Client: The target is a helix-turn-helix transcriptional regulator from Pseudomonadota.

Target sequence: MDTAECTGDKPCPLRELLSRLGDKWSLLTIMALAKAGENPCRFSELMRNINGISQRMLTTTLRHLERDGVISRRVYAEVPPRVEYALTERGRSLLIPVKSLVTWVEGNWPEIEKARNAFDASQ

Starting nanobody: EVQLVESGGGLVQTGGSLRLSCTASGSILDFLFMGWYRQVPGTQYELVAGIFLDDDTKYEDSVKGRFTISRDNAKNTLYLQMNSLKPEDTGMYYCAGEYARTGGSSWGQGTQVTVSS

Modelled complex:
Amino acid sequence: MDTAECTGDKPCPLRELLSRLGDKWSLLTIMALAKAGENPCRFSELMRNINGISQRMLTTTLRHLERDGVISRRVYAEVPPRVEYALTERGRSLLIPVKSLVTWVEGNWPEIEKARNAFDASQ
Amino acid sequence: EVQLVESGGGLVQTGGSLRLSCTASGSILDFLFMGWYRQVPGTQYELVAGIFLDDDTKYEDSVKGRFTISRDNAKNTLYLQMNSLKPEDTGMYYCAGEYARTGGSSWGQGTQVTVSS
């Protein structure tokens, strides 16, 4: 199947998903939730664990991930108020390709840097 | 620390209306989530209605279509409009919220709602 098979009158699922996951905050949020294992996370924990994320960006990111069924949000009826986030089964299955990408980056980064430096020096 | 003060409770007949207010001593935008909770003596607290920082709302099934949560960010006030009140809506109503940055909470002393049959 041709990877360019995004036809004009139908949405392309790969393009749609990449527009979500191409944002580093989405991937970093998924990884932060995965690090907690089976335990859900509070919004404040995610803010602390994702270096540099703003409250606005995390709010937007979580809303998009919830819309895609990658995470779930739970509001507890008890007092004090408590809201928690967790990966869904779909979100956990996404970790397989994400971890493969991370492994590839880690293994190739020294040679990518070499190539960058060589390119910059030839300019 | 933000202090929350509820008002607007009282005695009302079945079918009546009340509007609860929760005034904050600081910015209500510090809260990831704010909600109205109620307790009938001898029972568990229950979330009646809540509003998230992104304006998404949640309602207990028994109040959907009758209650409306809203907020006025400029006045730092959260509202609960309660219509078509029933005796089972009787209880102490509390305003509470979870801080986005810390995960801590604030909540008030409550306001009594009594619905007579």

Consultant: Every structure and outcome here is a prediction, and none rests on a binding measurement.

Client: Numbering sequentially along each chain, what does L29V/L53S do to the nanobody?

Consultant: Leu29 in CDR1 grazes the target's Gln55, while Leu53 in CDR2 rests against it. The modelled interaction gets stronger, and this variant becomes the reference. Val29 still grazes Gln55, and Ser53 brushes Gln55 and Thr59. The binder's Asp54 switches its salt bridge from the target's Arg73 to Arg63, so a smaller residue 53 may let CDR2 settle differently, though neither substitution is tested alone.

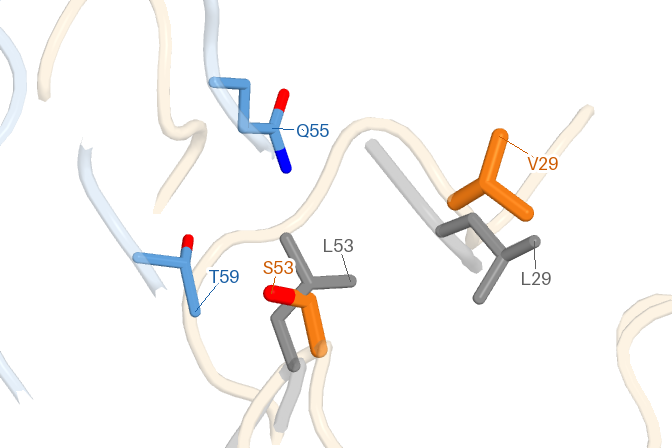
L53S and L29V near the target's Gln55 and Thr59, with old side chains gray, new ones orange and target residues blue. The close-ups each come from a single predicted structure, whose polar contacts are dashed; the description keeps to bonds found in a majority of the models.

Client: What about S53M/D55G in CDR2? Ser53 has only those light contacts, and the binder's Asp55 has no steady partner.

Consultant: That gives a predicted loss, so the reference stays. Met53 lies against the target's Gln55, and Gly55 makes no lasting contact. The contacts don't explain the decline.

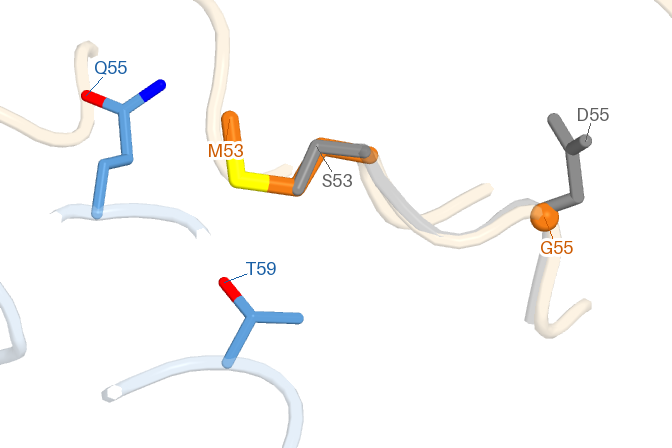
S53M and D55G with the target's Gln55 and Thr59.

Client: And L32I/F52L?

Consultant: Leu32 in CDR1 meets the target's Phe43 and Val83, and Phe52 in CDR2 covers its strand residues Arg73, Val75 and Val83. The modelled interaction is about unchanged, and the reference is kept. Ile32 reaches only Phe43, but Leu52 retains the ring's partners, which may be why the pair is tolerated.

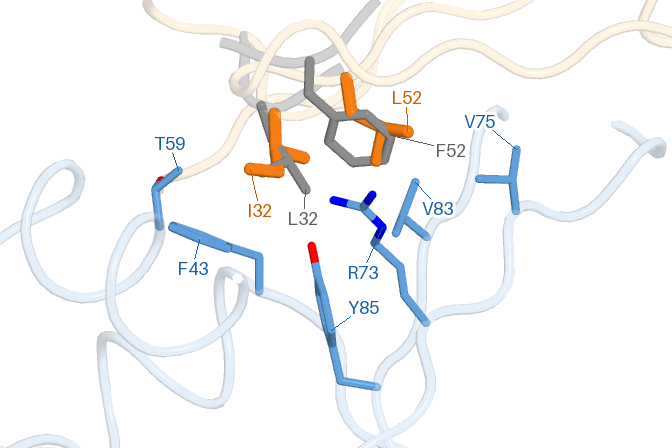
F52L and L32I with the target's Phe43, Arg73, Val75 and Val83.

Client: How does D56E/K58E/S105F fare?

Consultant: Asp56 forms salt bridges with the target's Arg63 and Arg73, Lys58 leans on its Val75, and Ser105 in CDR3 sits against its Pro81. The predicted loss is large, with no reliable placement of the binder. A longer acid, a reversed charge or a bulky ring could each be responsible.

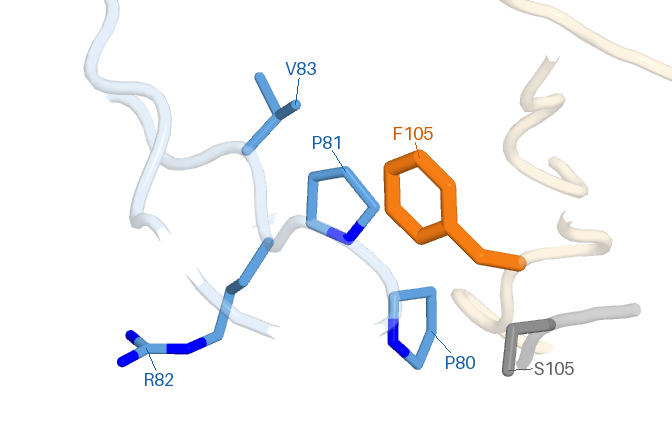
S105F beside the target's Pro80, Pro81, Arg82 and Val83.

Client: Take L32V/S53I/Y99R. Leu32 contacts the target's Phe43 and Val83, Ser53 skims its Gln55 and Thr59, and Tyr99 in CDR3 has no stable contact.

Consultant: This is a predicted gain, and all three substitutions enter the reference. Val32 keeps both partners, Ile53 fits against Phe43, Gln55 and Thr59, and Arg99 remains unengaged. The binder's Asp54 returns its salt bridge from Arg63 to Arg73 and comes near the target's like-charged Glu66. Isoleucine's branched, nonpolar shape plausibly fills space that serine leaves open, but its share of the gain isn't isolated.

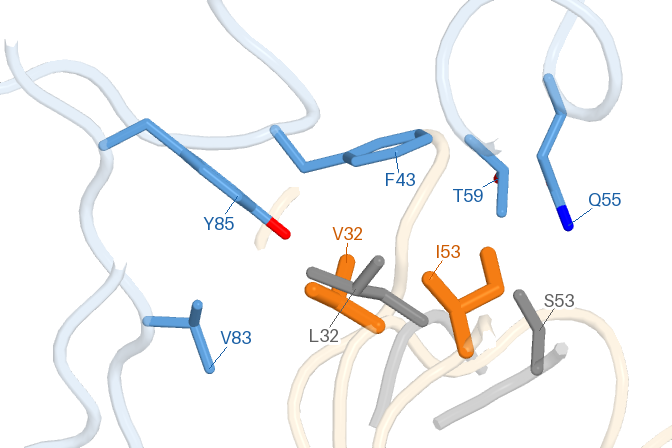
L32V and S53I with the target's Phe43, Gln55, Thr59 and Val83.

Client: What happens with D54S/D56S/E98P?

Consultant: Both aspartates pair with the target's Arg73. Glu98 in CDR3 pairs with its Arg42 and hydrogen-bonds to the backbone of its Val83. The modelled interaction gets much weaker, and the binding position becomes uncertain. Removing these acids probably leaves the arginines without partners, and proline may also distort CDR3.

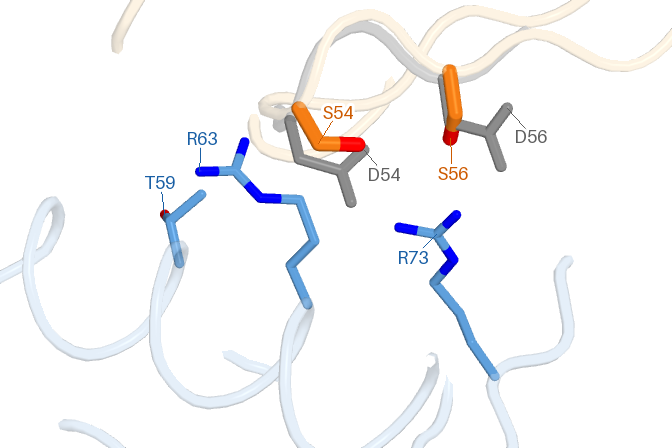
D54S and D56S near the target's Thr59, Arg63 and Arg73, with the variant laid onto the reference pose.

Client: Consider F33L/F52W/G103A.

Consultant: Phe33 in CDR1 lies across the target's Val75, Pro81 and Val83, next to the patch under Phe52. Gly103 in CDR3 makes a backbone hydrogen bond to the target's Arg42. A large predicted loss follows, without a dependable docked structure. Resizing both rings may spoil their joint fit, or alanine may strain the loop.

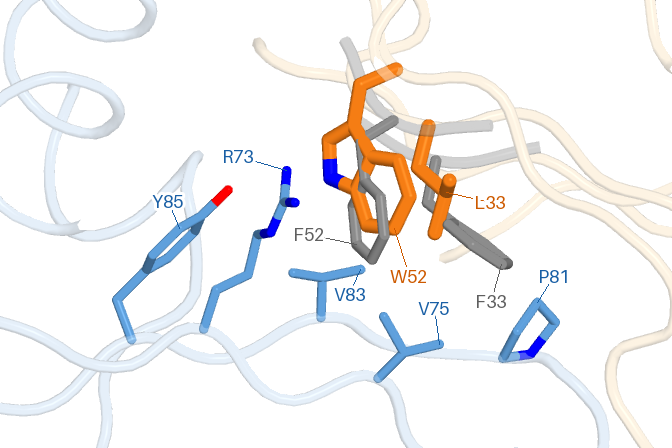
F52W and F33L with the target's Arg73, Val75, Pro81 and Val83.

Client: What of D30F/F52V/I53L? Asp30 in CDR1 just reaches the target's Gln55, Phe52 covers the strand patch, and Ile53 meets Phe43, Gln55 and Thr59.

Consultant: Here the modelled interaction is far weaker. Phe30 remains peripheral, Val52 holds only Arg73, and Leu53 loses Gln55. The backbone hydrogen bond between the binder's Ala100 and the target's Ser44 also goes. Valine seems too short to reach Val75 and Val83, though it may not be the only cause.

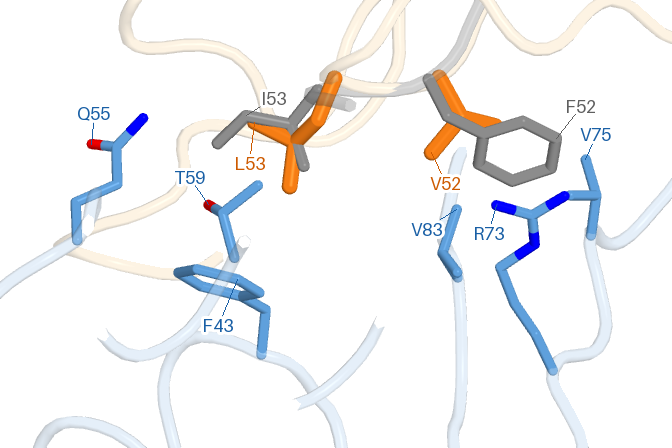
I53L and F52V with the target's Phe43, Gln55, Thr59, Arg73, Val75 and Val83.

Client: And V32S/F52Y/G97V?

Consultant: Val32 touches the target's Phe43 and Val83, Phe52 shares Val83, and Gly97 in CDR3 skims the target's Pro81. The result is a large predicted loss. Ser32 loses Val83, while Tyr52 and Val97 keep their predecessors' contacts. Hydroxyl groups may be costly on this nonpolar surface, or valine may disturb CDR3, but the small contact changes hardly explain so big a drop.

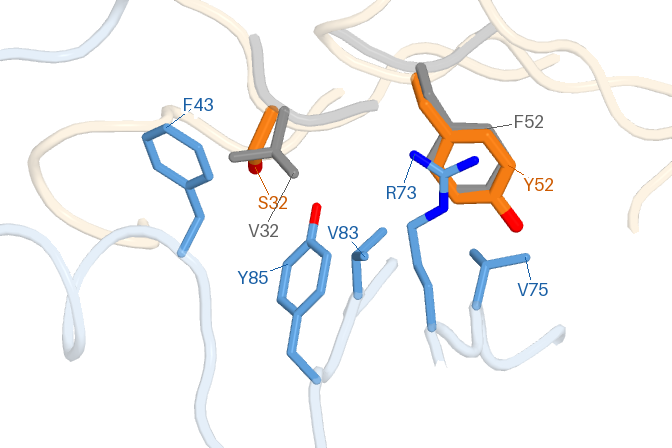
F52Y and V32S with the target's Phe43, Arg73, Val75 and Val83.

Client: How about F33E/I53M/S105G? Phe33 covers the target's Val75, Pro81 and Val83, Ile53 sits by its Phe43, and Ser105 now touches its Pro80.

Consultant: The modelled interaction weakens sharply, and no trustworthy arrangement emerges. Glu33 is a natural suspect, because burying a charge against valines and proline is expensive. Met53 also appears in an earlier predicted loss and may contribute.

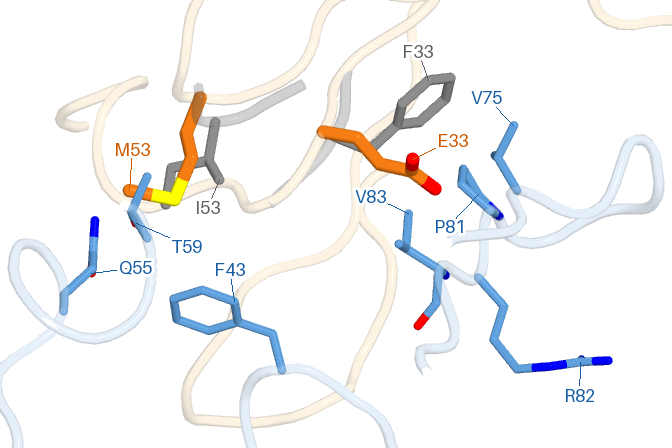
I53M and F33E with the target's Phe43, Gln55, Val75, Pro81 and Val83, the variant laid onto the reference pose.

Client: What does V29L/G104A do?

Consultant: Val29 hydrogen-bonds through its backbone to the target's Gln55, and Gly104 in CDR3 has no regular partner. There is no appreciable predicted change, so the reference stands. Leu29 keeps the bond, as suits a contact made by the main chain, and Ala104 stays unengaged. The binder's Asp54 adds a salt bridge to the target's Arg63 without evident benefit.

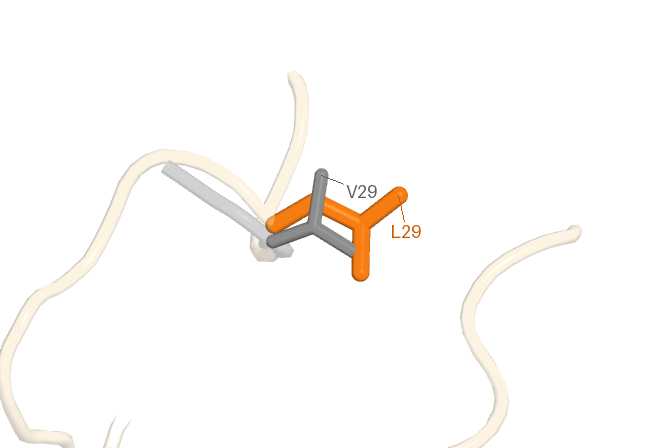
V29L, with no target residue close enough to be drawn.

Client: Take F52L/I53L, where Phe52 contacts the target's Arg73, Val75 and Val83, and Ile53 its Phe43, Gln55 and Thr59.

Consultant: It brings a large predicted loss. Both leucines keep those partners, although the binder's Lys58 leaves the target's Val75 and Ser105 leaves Pro80. Since Leu52 is tolerated in an earlier variant with Ser53, the trouble may be Leu53 or the pairing. Touching the same residues need not mean fitting them equally well.

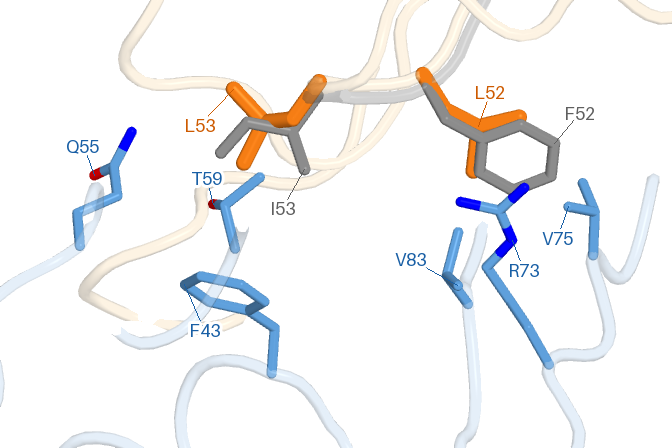
F52L and I53L with the target's Phe43, Gln55, Thr59, Arg73, Val75 and Val83.

Client: What about F52E/S105M?

Consultant: Phe52 spans that strand patch, and Ser105 adjoins the target's Pro80. The modelled interaction gets much weaker, leaving the binder's location unresolved. Glutamate might pair with Arg73, but it would probably put charge against Val75 and Val83. The larger Met105 could also crowd the proline loop.

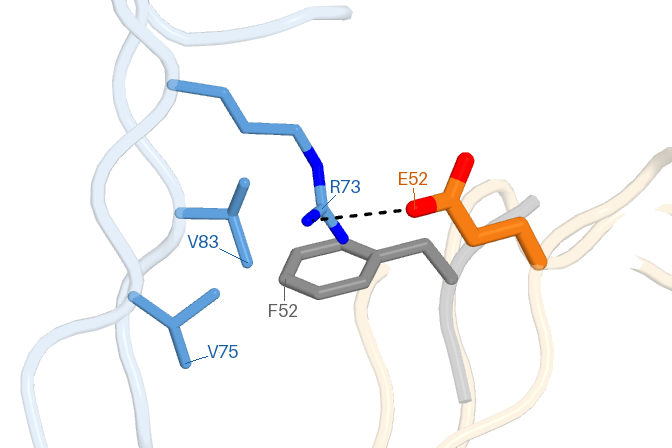
F52E with the target's Arg73, Val75 and Val83.

Client: And D54G/E98L/G103F? Asp54 pairs with the target's Arg73, while Glu98 and Gly103 both engage its Arg42.

Consultant: The prediction is a large loss, with no credible binding geometry. Neither Gly54 nor Leu98 can form a salt bridge, and leucine cannot replace glutamate's side-chain hydrogen bonding. Phe103 may also be too bulky for a place where the backbone approaches the target.

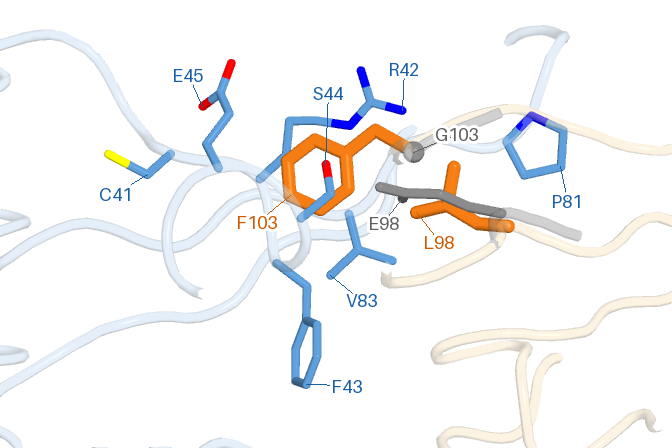
E98L and G103F around the target's Arg42, Pro81 and Val83, with the variant laid onto the reference pose.

Client: How does D30Q/E98F/G103Q compare?

Consultant: Asp30 brushes the target's Gln55, Glu98 links its Arg42 and Val83, and Gly103 also bonds to Arg42. The modelled interaction is much weaker. The binder docks differently, with the Phe98 backbone bonding to the target's Glu106, Gln103 against its Lys24, and Gln30 free. Losing the hold on Arg42 plausibly unseats CDR3, and the new contacts are weak evidence for another site.

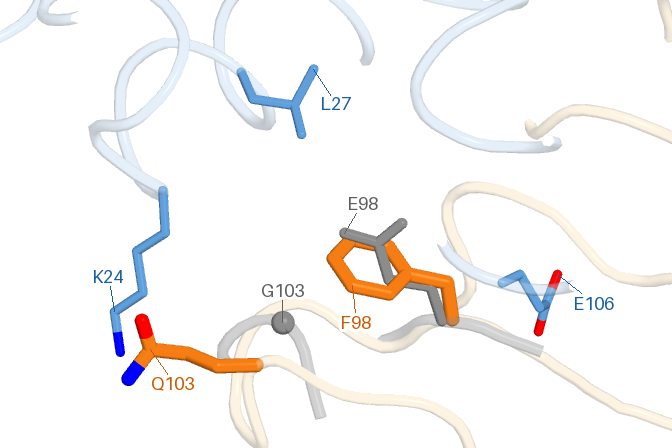
E98F and G103Q near the target's Lys24, Leu27 and Glu106, with the old binder laid onto the new pose.

Client: Consider D55G/S105G. The binder's Asp55 has no steady contact, and Ser105 rests on the target's Pro80.

Consultant: The modelled interaction gets stronger, making this the new reference. Gly55 stays unengaged, and Gly105 only skims Pro80. In the framework, Tyr37 gains a hydrogen bond to the backbone of the target's Glu78, and Leu47 meets its Ala77. Asp54 adds a salt bridge to Arg63, while the binder's Ala96 leaves Pro81. The glycines may let the loops settle more comfortably. Each also appears in an earlier predicted loss, which points suspicion at its companions there, Met53 and Glu33.

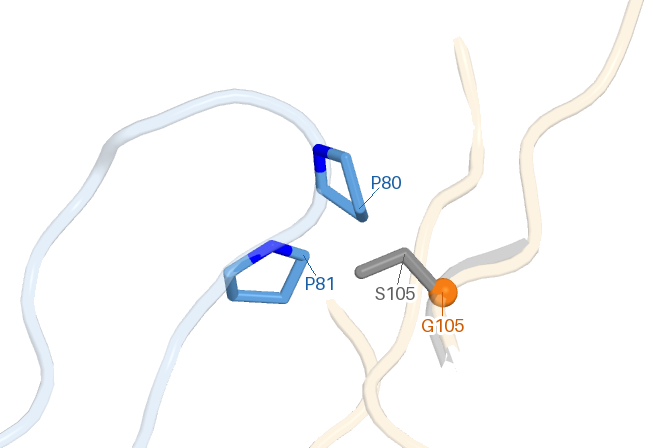
S105G beside the target's Pro80 and Pro81.

Client: What happens with D54V/A100K?

Consultant: Asp54 now bridges the target's Arg63 and Arg73. Ala100 in CDR3 nestles against its Phe43 and shares a backbone hydrogen bond with its Ser44. The predicted loss is large, and the complex has no reliable structure. Valine gives up the charge pairing, and lysine may be too long and charged for alanine's niche.

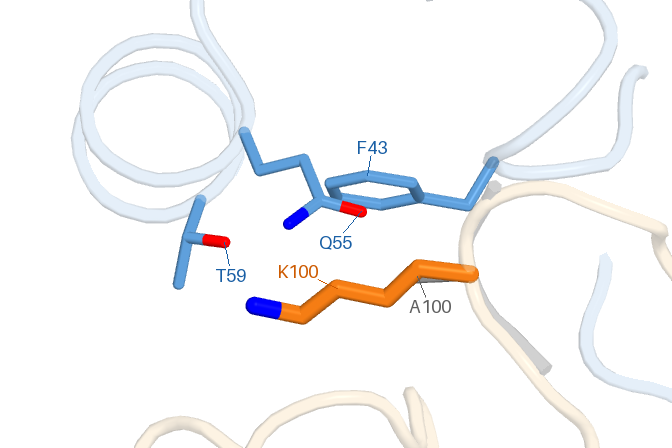
A100K with the target's Phe43, Gln55 and Thr59.

Client: And F52I/I53L? Phe52 still covers the target's Arg73, Val75 and Val83, and Ile53 its Phe43, Gln55 and Thr59.

Consultant: The modelled interaction becomes far weaker. Leu53 keeps its partners, but Ile52, like Val52, retains only Arg73. Side chains that branch next to the backbone seem unable to span this patch. Leu53 may contribute too, since every variant that introduces it shows a large predicted loss, always alongside a Phe52 substitution.

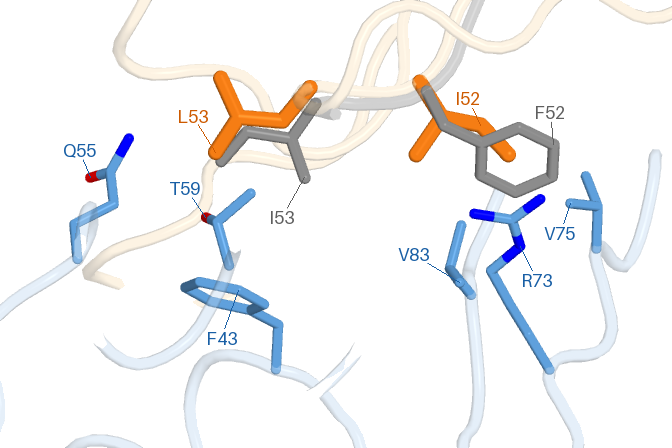
I53L and F52I with the target's Phe43, Gln55, Thr59, Arg73, Val75 and Val83.

Client: Which design comes out best overall?

Consultant: The reference carrying L29V/L32V/L53I/D55G/Y99R/S105G relative to the start. It shows a large predicted gain, and its interface is modelled with confidence.

Final nanobody: EVQLVESGGGLVQTGGSLRLSCTASGSIVDFVFMGWYRQVPGTQYELVAGIFIDGDTKYEDSVKGRFTISRDNAKNTLYLQMNSLKPEDTGMYYCAGERARTGGGSWGQGTQVTVSS

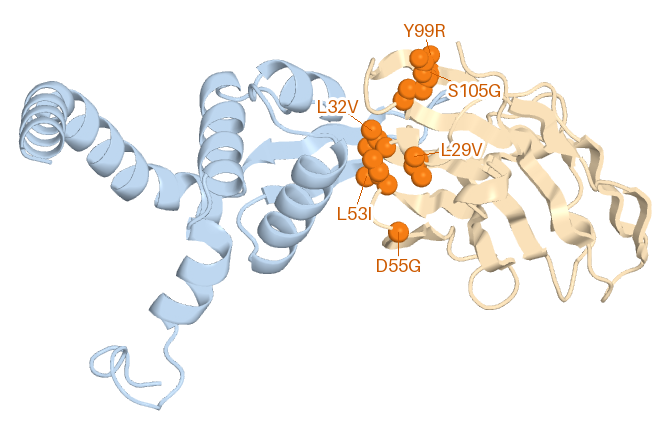
The final complex, with the target pale blue, the binder pale orange and side chains that differ from the start as orange spheres.

Client: So what does this target want from a binder?

Consultant: The predictions favor nonpolar cover flanked by acids, although the substitutions come in groups and individual roles remain inferences. Phe33 and Phe52 cover the target surface formed by Val75, Pro81 and Val83, while Val32 and Ile53 meet its Phe43. The framework's Tyr37, Tyr45, Leu47 and Trp107 receive the target loop from Ala77 to Pro81.

Around that core, they favor Asp54 and Asp56 facing the target's Arg63 and Arg73, and Glu98 facing its Arg42 and the Val83 backbone. Small residues suit CDR3, with Ala100 and Gly103 making backbone hydrogen bonds and Gly105 beside the target's prolines. Binder positions 29 and 104 appear to tolerate modest changes.

The predictions argue against removing those acids, putting charge at 33 or 52, using valine or isoleucine at 52, replacing Ile53 with leucine or methionine, and adding bulk at 100, 103 or 105.